A cysteine closes out the chain of our target, a sulfite oxidase from Candidatus Kryptonia (the sequence may be just one domain of it). That cysteine sits at the rim of a site made mostly of β-strands, which a 69-residue minibinder is designed to cover. Every structure and binding effect here is computed, and nothing has been measured.

Target: MPFFIVQHRHESNNCPAKNPELGQMLLKHLASAKDYKIEIKSEGVVDGSHRLFLFVESESRENVENFMKPFSQFGEVEILSASLCESVVERGGC

Starting binder: QRRRYALFYSEEEIRELFRPPFERYRPSSFRAQNYLATNERGEERIIVKLTFRADGRTYVLVAEPPANQ

The predicted pose of the binder on its target:
Amino acid sequence: MPFFIVQHRHESNNCPAKNPELGQMLLKHLASAKDYKIEIKSEGVVDGSHRLFLFVESESRENVENFMKPFSQFGEVEILSASLCESVVERGGC
Amino acid sequence: QRRRYALFYSEEEIRELFRPPFERYRPSSFRAQNYLATNERGEERIIVKLTFRADGRTYVLVAEPPANQ
């Protein structure tokens, strides 16, 4: 199954700490990943910043794009094709 | 496309990459996973996911090492 790393950086005026209703909506949306055929394997943050990372499996980039569309209203979304480096070595290259 | 990053980092390199949280939380153990990530323009970078437990909680932190190592 293809693997993607998704970064979301919210704008300063859209911070969930300052807008609880936005934060709750975004949390509910993350819980709906299954409806978009997305499996969220883990979620992480960059220490000391407003950057959220999602580590996801999906059959296509398009499904990830559709899943992340509501988040693009509140900040930047970047979708990266990704592989564990251990897996890259086993395939014999990048 | 030319490889610009190391695919693996030593424990010492990981501790330096995440120096502030290691100093703040002082975890007794950790797991680091390195990912080769590619944007739509074909540009590659390494994303490191650090997982550890401290104060009864699990932390998942992310860092991107610089391109020139």

In the starting model, the binder's first strand pairs with the target backbone at S81, S83 and C85, and its third strand pairs at target V45. Between them, binder Y35, I47 and V62 cover a hydrophobic patch that includes target I5, F53 and F55. All mutations are in the binder. Each mutant is compared with its parent, the best design so far, and its mutations carry forward only if it becomes the new parent.

Should we expect R24F/L36Y/V60I/E64A to boost binding?

Prediction: No, expect a steep decline. The mutant has no reliable pose. It gives up two charges that form salt bridges in the parent, helix residue R24 with target D47 and loop residue E64 with target R51. It also enlarges two strand side chains, so no one mutation can take the blame.

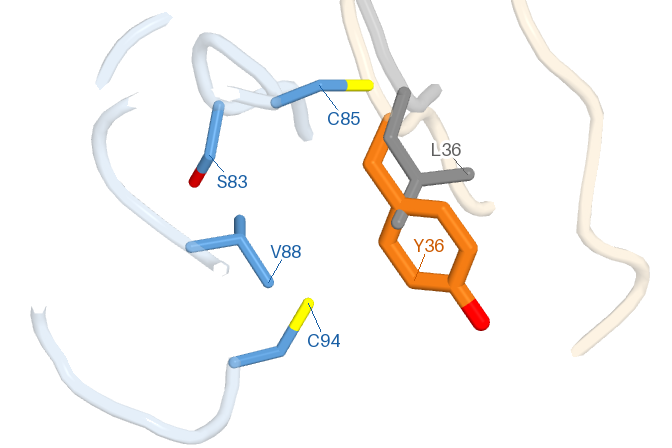
L36Y near target S83, C85, V88 and C94, with the old side chain gray, the new one orange and target residues blue. Only one of the repeated predictions is pictured each time, with dashes for its possible hydrogen bonds; the discussion ignores those that don't recur across predictions.

Would A37E/R45Q/K49R/E64S count as affinity maturation?

Prediction: No, it erodes affinity badly. Again the binder's placement is uncertain. Glutamate would bring a charge to where A37 touches target L80, probably a poor match. The mutant also removes the salt-bridge partners of target E78 and R51, and replaces the lysine that hydrogen-bonds to target S42.

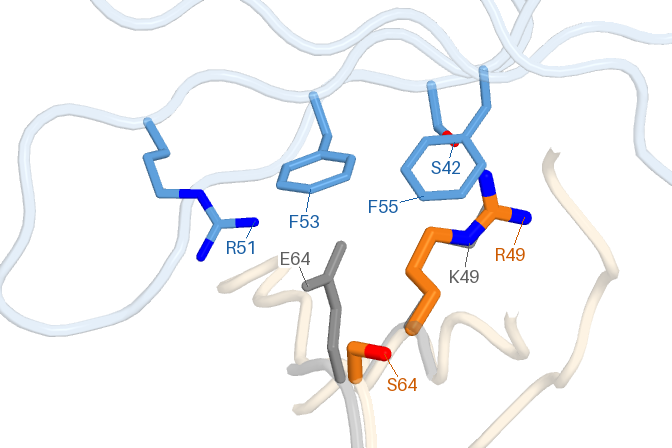
K49R and E64S laid onto the parent's pose, near target S42, R51, F53 and F55.

With P21R/Y35I/L36Q/T38Y, does the binder become less sticky?

Prediction: Yes, much less sticky. On the first strand, Y35 reaches target F3, I5, F55, S83 and L84, whereas the smaller isoleucine misses F3 and S83. Q36 loses leucine's contact with target V88. The backbone hydrogen bonds at binder positions 36 and 38 survive, but the pose shifts, suggesting that strand pairing needs help from side chains.

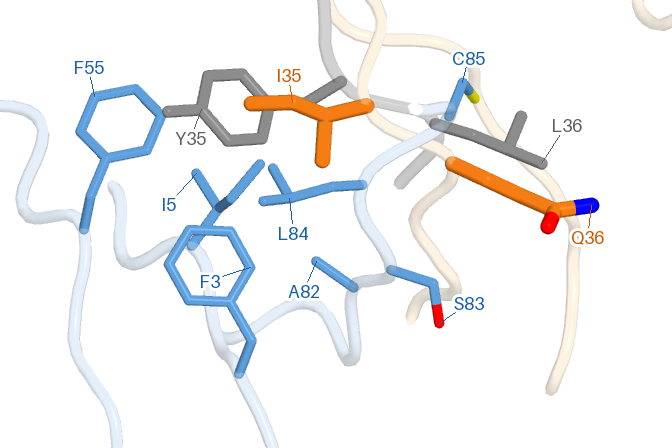
Y35I and L36Q beside target F3, I5, F55, S83 and L84.

How would binding shift if the binder took on R24E/I46V/I47F/E64A?

Prediction: It would likely weaken sharply. F47, on the second strand, keeps isoleucine's contacts with target I5 and F53 and adds L80. But the salt bridges to target D47 and R51 are both gone, and binder P21 lets go of D47 too. Like charges plausibly keep E24 away from that aspartate.

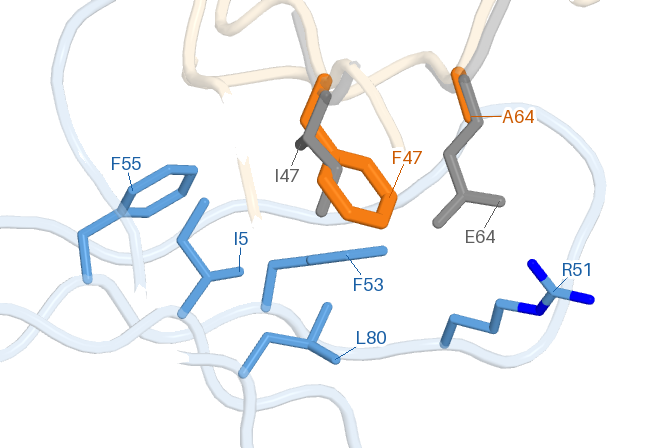
I47F and E64A with target I5, R51, F53, F55 and L80.

Is the effect of P21H/T38F/V60N/L61W on affinity positive, negative or null?

Prediction: Negative. On the third strand, N60 trades valine's packing for a hydrogen bond to the backbone of target E43, and W61 settles against target V45 and D47. Meanwhile binder F8 loses target E86 and V89, and binder V62 stops packing on target V45. Those losses may outweigh the gains.

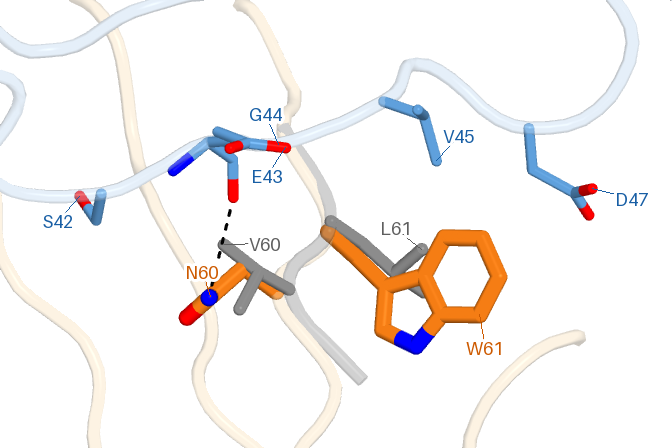
V60N and L61W along target E43, G44, V45 and D47.

What does N34M/A37L/I46V/E64K do to complex formation?

Prediction: Complex formation is strongly disfavoured. L37 adds target I5 and A82 to alanine's contact with L80, but binder I47 loses I5, as though crowded out. K64 replaces the salt-bridge partner of target R51 with a like charge and finds no stable contact.

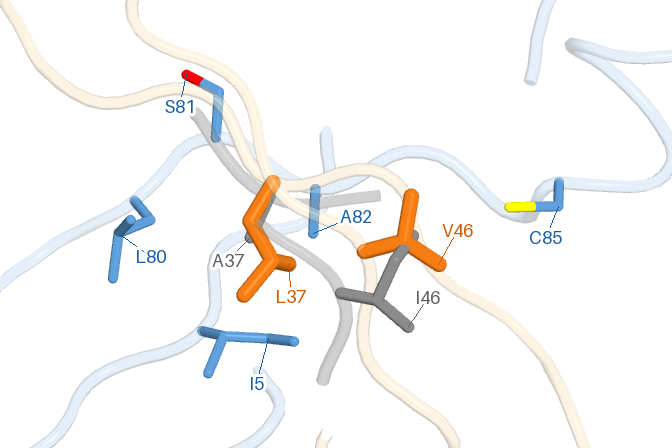
A37L and I46V near target I5, L80, A82 and C85.

Should we expect N34Q/L36Y/V60N/E64M to boost binding?

Prediction: Yes, a boost is likely, and this mutant becomes the parent. Q34, Y36 and N60 all keep their backbone hydrogen bonds, though the last two shed some packing. M64 exchanges the salt bridge to target R51 for contact with target F53, whose ring should suit a flexible, nonpolar side chain. The binder's first strand also gains contacts with target A82 and L80, while binder R45 loses its bridge to target E78. Wider hydrophobic coverage may explain the gain, but the four mutations share the credit.

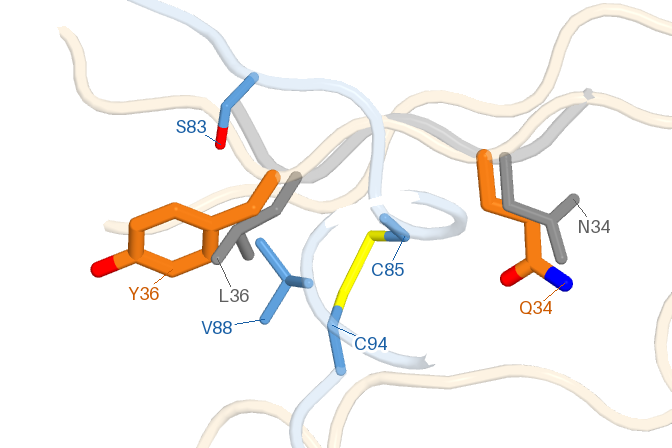
L36Y and N34Q beside target S83, C85, V88 and C94.

Would Q33A/Y35M/Y36L/M64F count as affinity maturation?

Prediction: No, it erodes affinity badly. F64 still touches target F53, and L36 keeps the strand paired. M35, however, misses target F3, just as isoleucine did, and binder A37 and N39 lose target A82 and L80, respectively. Tyrosine's long, flat ring may be hard to replace at position 35.

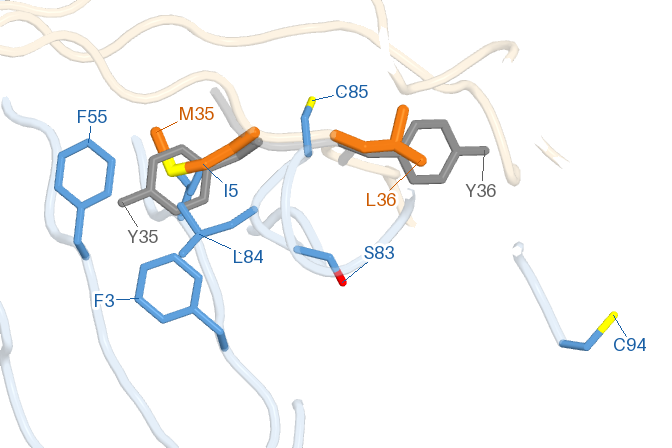
Y35M and Y36L with target F3, I5, F55, S83 and L84.

With Q1L/Y5D/P21R/T38S, does the binder become less sticky?

Prediction: Yes, less sticky. Binder positions 1 and 5 have no lasting target contact before or after, and S38 keeps the backbone bond to target S81. R21 drops proline's contact with target D47, while binder I47 and M64 lose target F55 and F53, respectively. Restoring the salt bridge to target E78 apparently does not compensate.

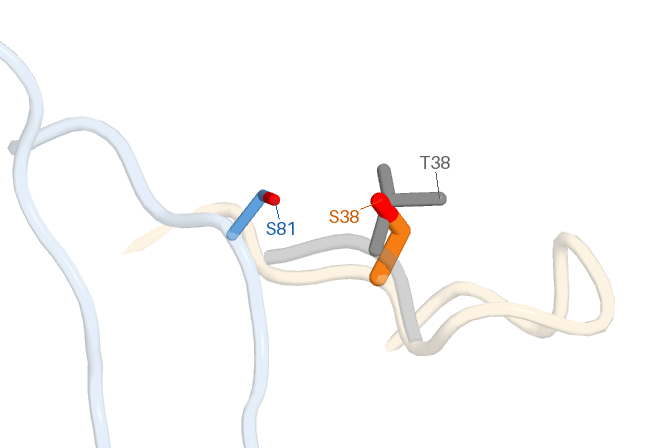
T38S next to target S81.

How would binding shift if the binder took on T38F/L61F/V62Y/M64L?

Prediction: It would likely weaken sharply. No dependable pose emerges. In the parent, V62 pairs with target V45 and fits against target G44, F53 and F55. Tyrosine may be too large for that space, though three other mutations cloud the picture.

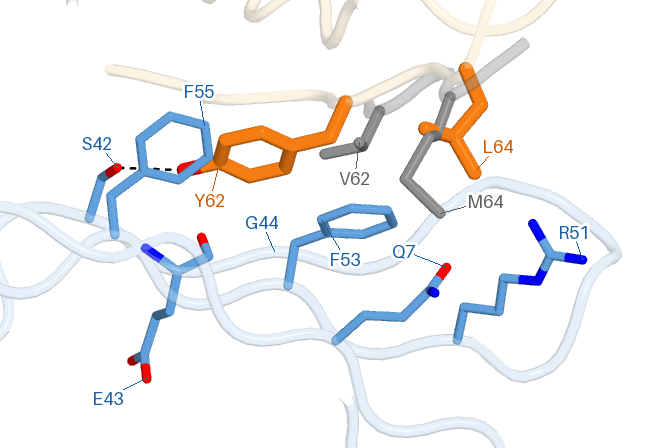
V62Y and M64L near target G44, R51, F53 and F55.

Is the effect of Y5F/Q33R/N60Y/V62M on affinity positive, negative or null?

Prediction: Strongly negative. Binder positions 60 and 62 both lose their backbone hydrogen bonds to target V45. M62 still reaches target F53 and F55, but Y60 only grazes the surface. The third strand seems to come unzipped, and R33's firmer contact with target L84 is little consolation.

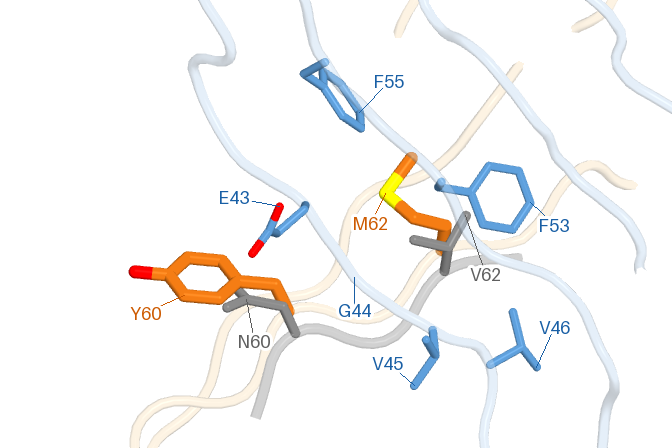
V62M and N60Y with target E43, G44, V45, F53 and F55.

What does Y5R/Q33M/E40D/N60D do to complex formation?

Prediction: Complex formation is about unaffected, so the parent stays. The pose shifts, but D40 preserves the loop's salt bridge to target R61, and the shorter acid no longer sits close to the like charge of target E65. D60 keeps the backbone bond to target V45. These two conservative swaps appear to be tolerated.

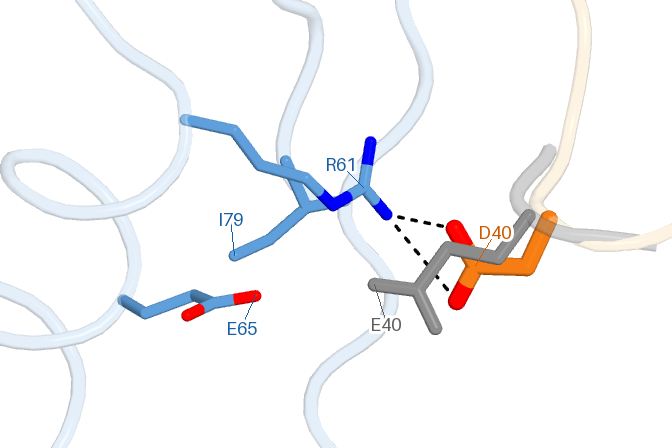
E40D near target R61, E65 and I79.

Should we expect R24M/Y36D/A37W/M64A to boost binding?

Prediction: No, expect a steep decline. The model cannot place this binder with confidence. The mutant removes the charge facing target D47 and trims the side chain resting on target F53. Aspartate is also a poor strand former, and tryptophan probably overfills alanine's spot against target L80 and A82.

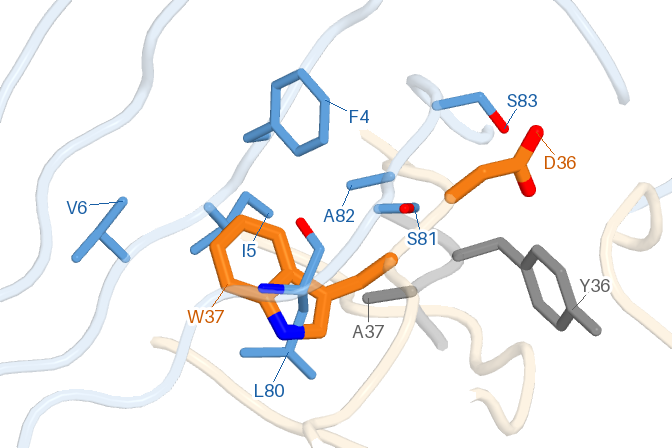
A37W and Y36D laid onto the parent's pose, near target I5, L80, A82 and S83.

Would Q34A/Y36L/I46V/N68E count as affinity maturation?

Prediction: No, it erodes affinity. A34 keeps its backbone bond and packing with target C85, and L36 regains target V88, so the local contacts offer little explanation. The cost may lie farther along, where binder A37 loses target A82, and binder N39 and R45 both leave target L80.

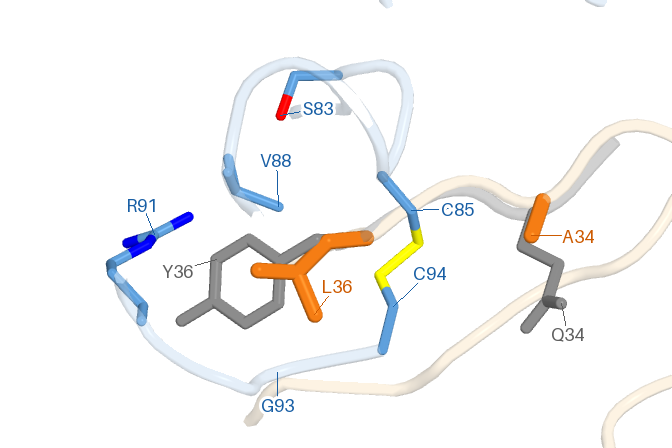
Y36L and Q34A beside target S83, C85, V88 and C94.

With Q1V/R24H/Y35R/N39Y, does the binder become less sticky?

Prediction: Yes, much less sticky. There is no trustworthy pose to inspect. Arginine would put a charge among target F3, I5 and F55, where tyrosine's ring lies in the parent. The shorter, mostly neutral H24 is also an unlikely substitute in the salt bridge to target D47.

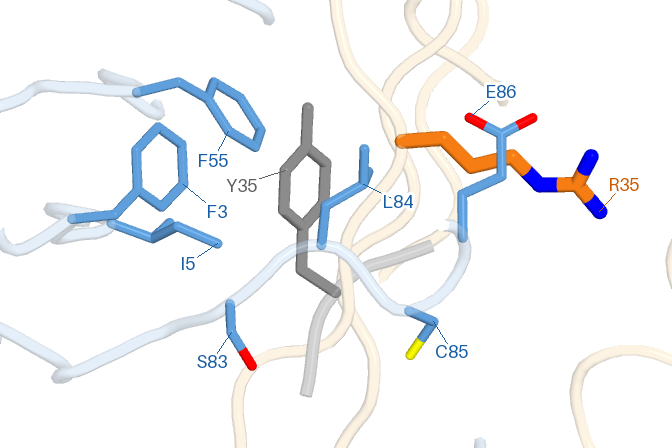
Y35R laid onto the parent's pose, near target F3, I5, F55 and L84.

How would binding shift if the binder took on R2L/R24Y/Q34N/Y35R?

Prediction: It would likely weaken sharply. The binder adopts a different pose, in which R35 leaves the hydrophobic patch and hydrogen-bonds to the backbone of target G93. N34 loses target C85, and Y24 has no hold on target D47. Position 35 again seems ill suited to a charge, although position 24 changes in both R35 mutants.

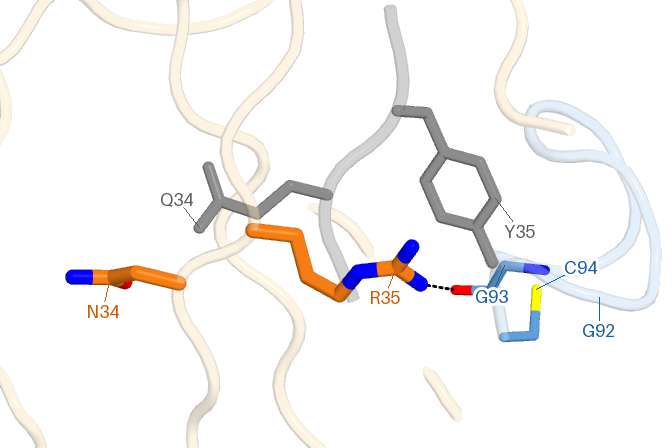
Y35R and Q34N with target G92, G93 and C94, the parent laid onto the mutant's pose.

Is the effect of P20K/A37L/I47V/N60P on affinity positive, negative or null?

Prediction: Strongly negative. The pose is too uncertain to read. Proline has no backbone NH and tends to disrupt strands, so P60 probably spoils the pairing with target V45. Valine also shortens the side chain covering target I5 and F55, while L37 adds bulk nearby.

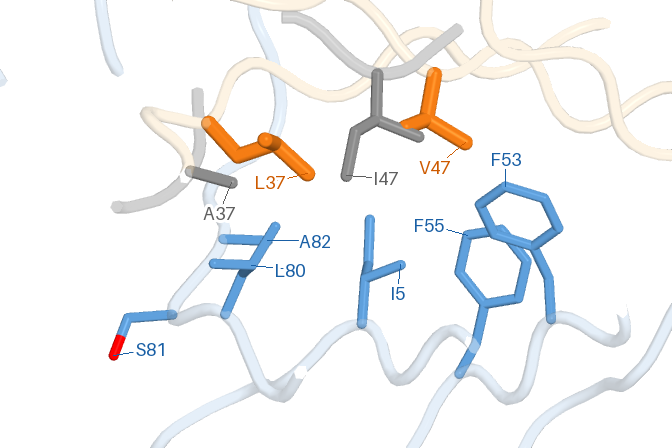
A37L and I47V with target I5, F53, F55, L80 and A82.

What does Y5S/F8M/Q33T/R45Y do to complex formation?

Prediction: Complex formation is favoured, and this mutant becomes the parent. In the binder's opening loop, M8 keeps phenylalanine's contact with target V89 and trades C94 for C85, which binder I46 now packs against too. Y45 rests on target L80 as arginine did, and an uncharged ring may suit that leucine better. S5 and T33 only brush the target, and no mutation is tested alone.

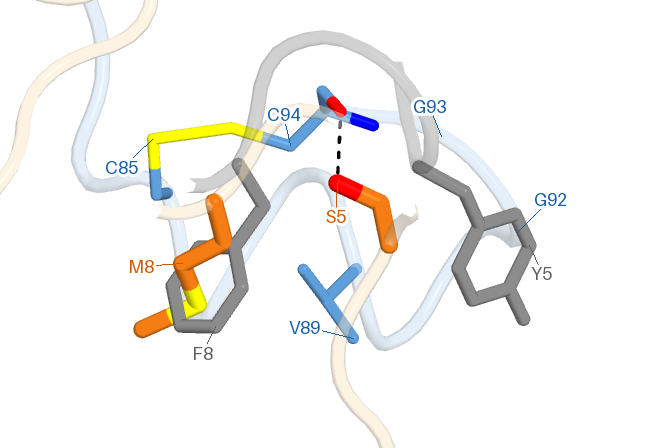
F8M and Y5S near target C85, V89 and C94.

Should we expect R4E/T33V/A37G/V62I to boost binding?

Prediction: No, expect a decline. I62 keeps all of valine's contacts and adds target V46. G37, lacking alanine's methyl group, now only skims target L80 and A82, and binder N39 loses L80 as well. Glycine may loosen the first strand, although the other mutations could contribute.

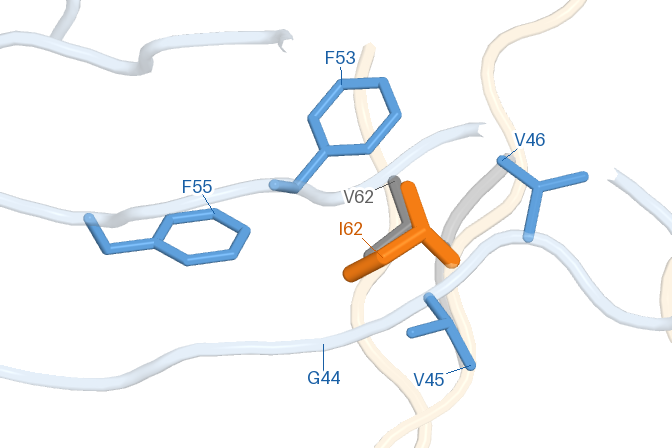
V62I with target G44, V45, V46, F53 and F55.

The best design overall is the starting binder plus Y5S/F8M/Q33T/N34Q/L36Y/R45Y/V60N/E64M. Its interface is modelled with confidence, and it is predicted to bind far better than the start.

Final binder: QRRRSALMYSEEEIRELFRPPFERYRPSSFRATQYYATNERGEEYIIVKLTFRADGRTYNLVAMPPANQ

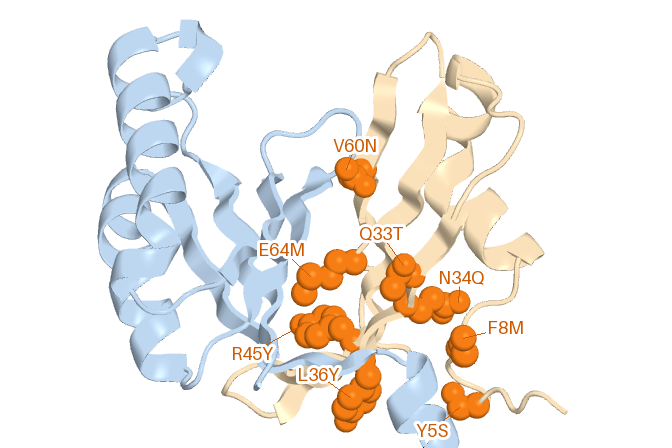
The whole final complex, with the target pale blue, the binder pale orange and side chains that differ from the start as orange spheres.

So what does this target want? The predictions favour a binder that pairs with two strand edges: binder positions 34, 36 and 38 with target C85, S83 and S81, and positions 60 and 62 with target V45. The best design uses glutamine, tyrosine and threonine on the first edge, and asparagine and valine on the second.

Between those edges, the models favour hydrophobic side chains of the right size. Binder Y35 spans target F3, I5, F55 and L84, a small A37 fits against target L80 and A82, I47 covers target I5, and V62 and M64 meet target F53. At the rim, binder M8 rests on target C85 and V89, and Y45 on target L80. Worth keeping too are binder R24 for target D47, an acid at position 40 for target R61, and K49 for target S42. The salt bridges to target R51 and E78 look dispensable.

The predictions argue against charge in the hydrophobic patch, proline or glycine in the paired strands, and extra bulk at binder positions 37 and 62. Every mutant that replaces binder R24 or Y35 is predicted to bind far worse. Because mutations always come in groups, each preference for a single position remains an inference.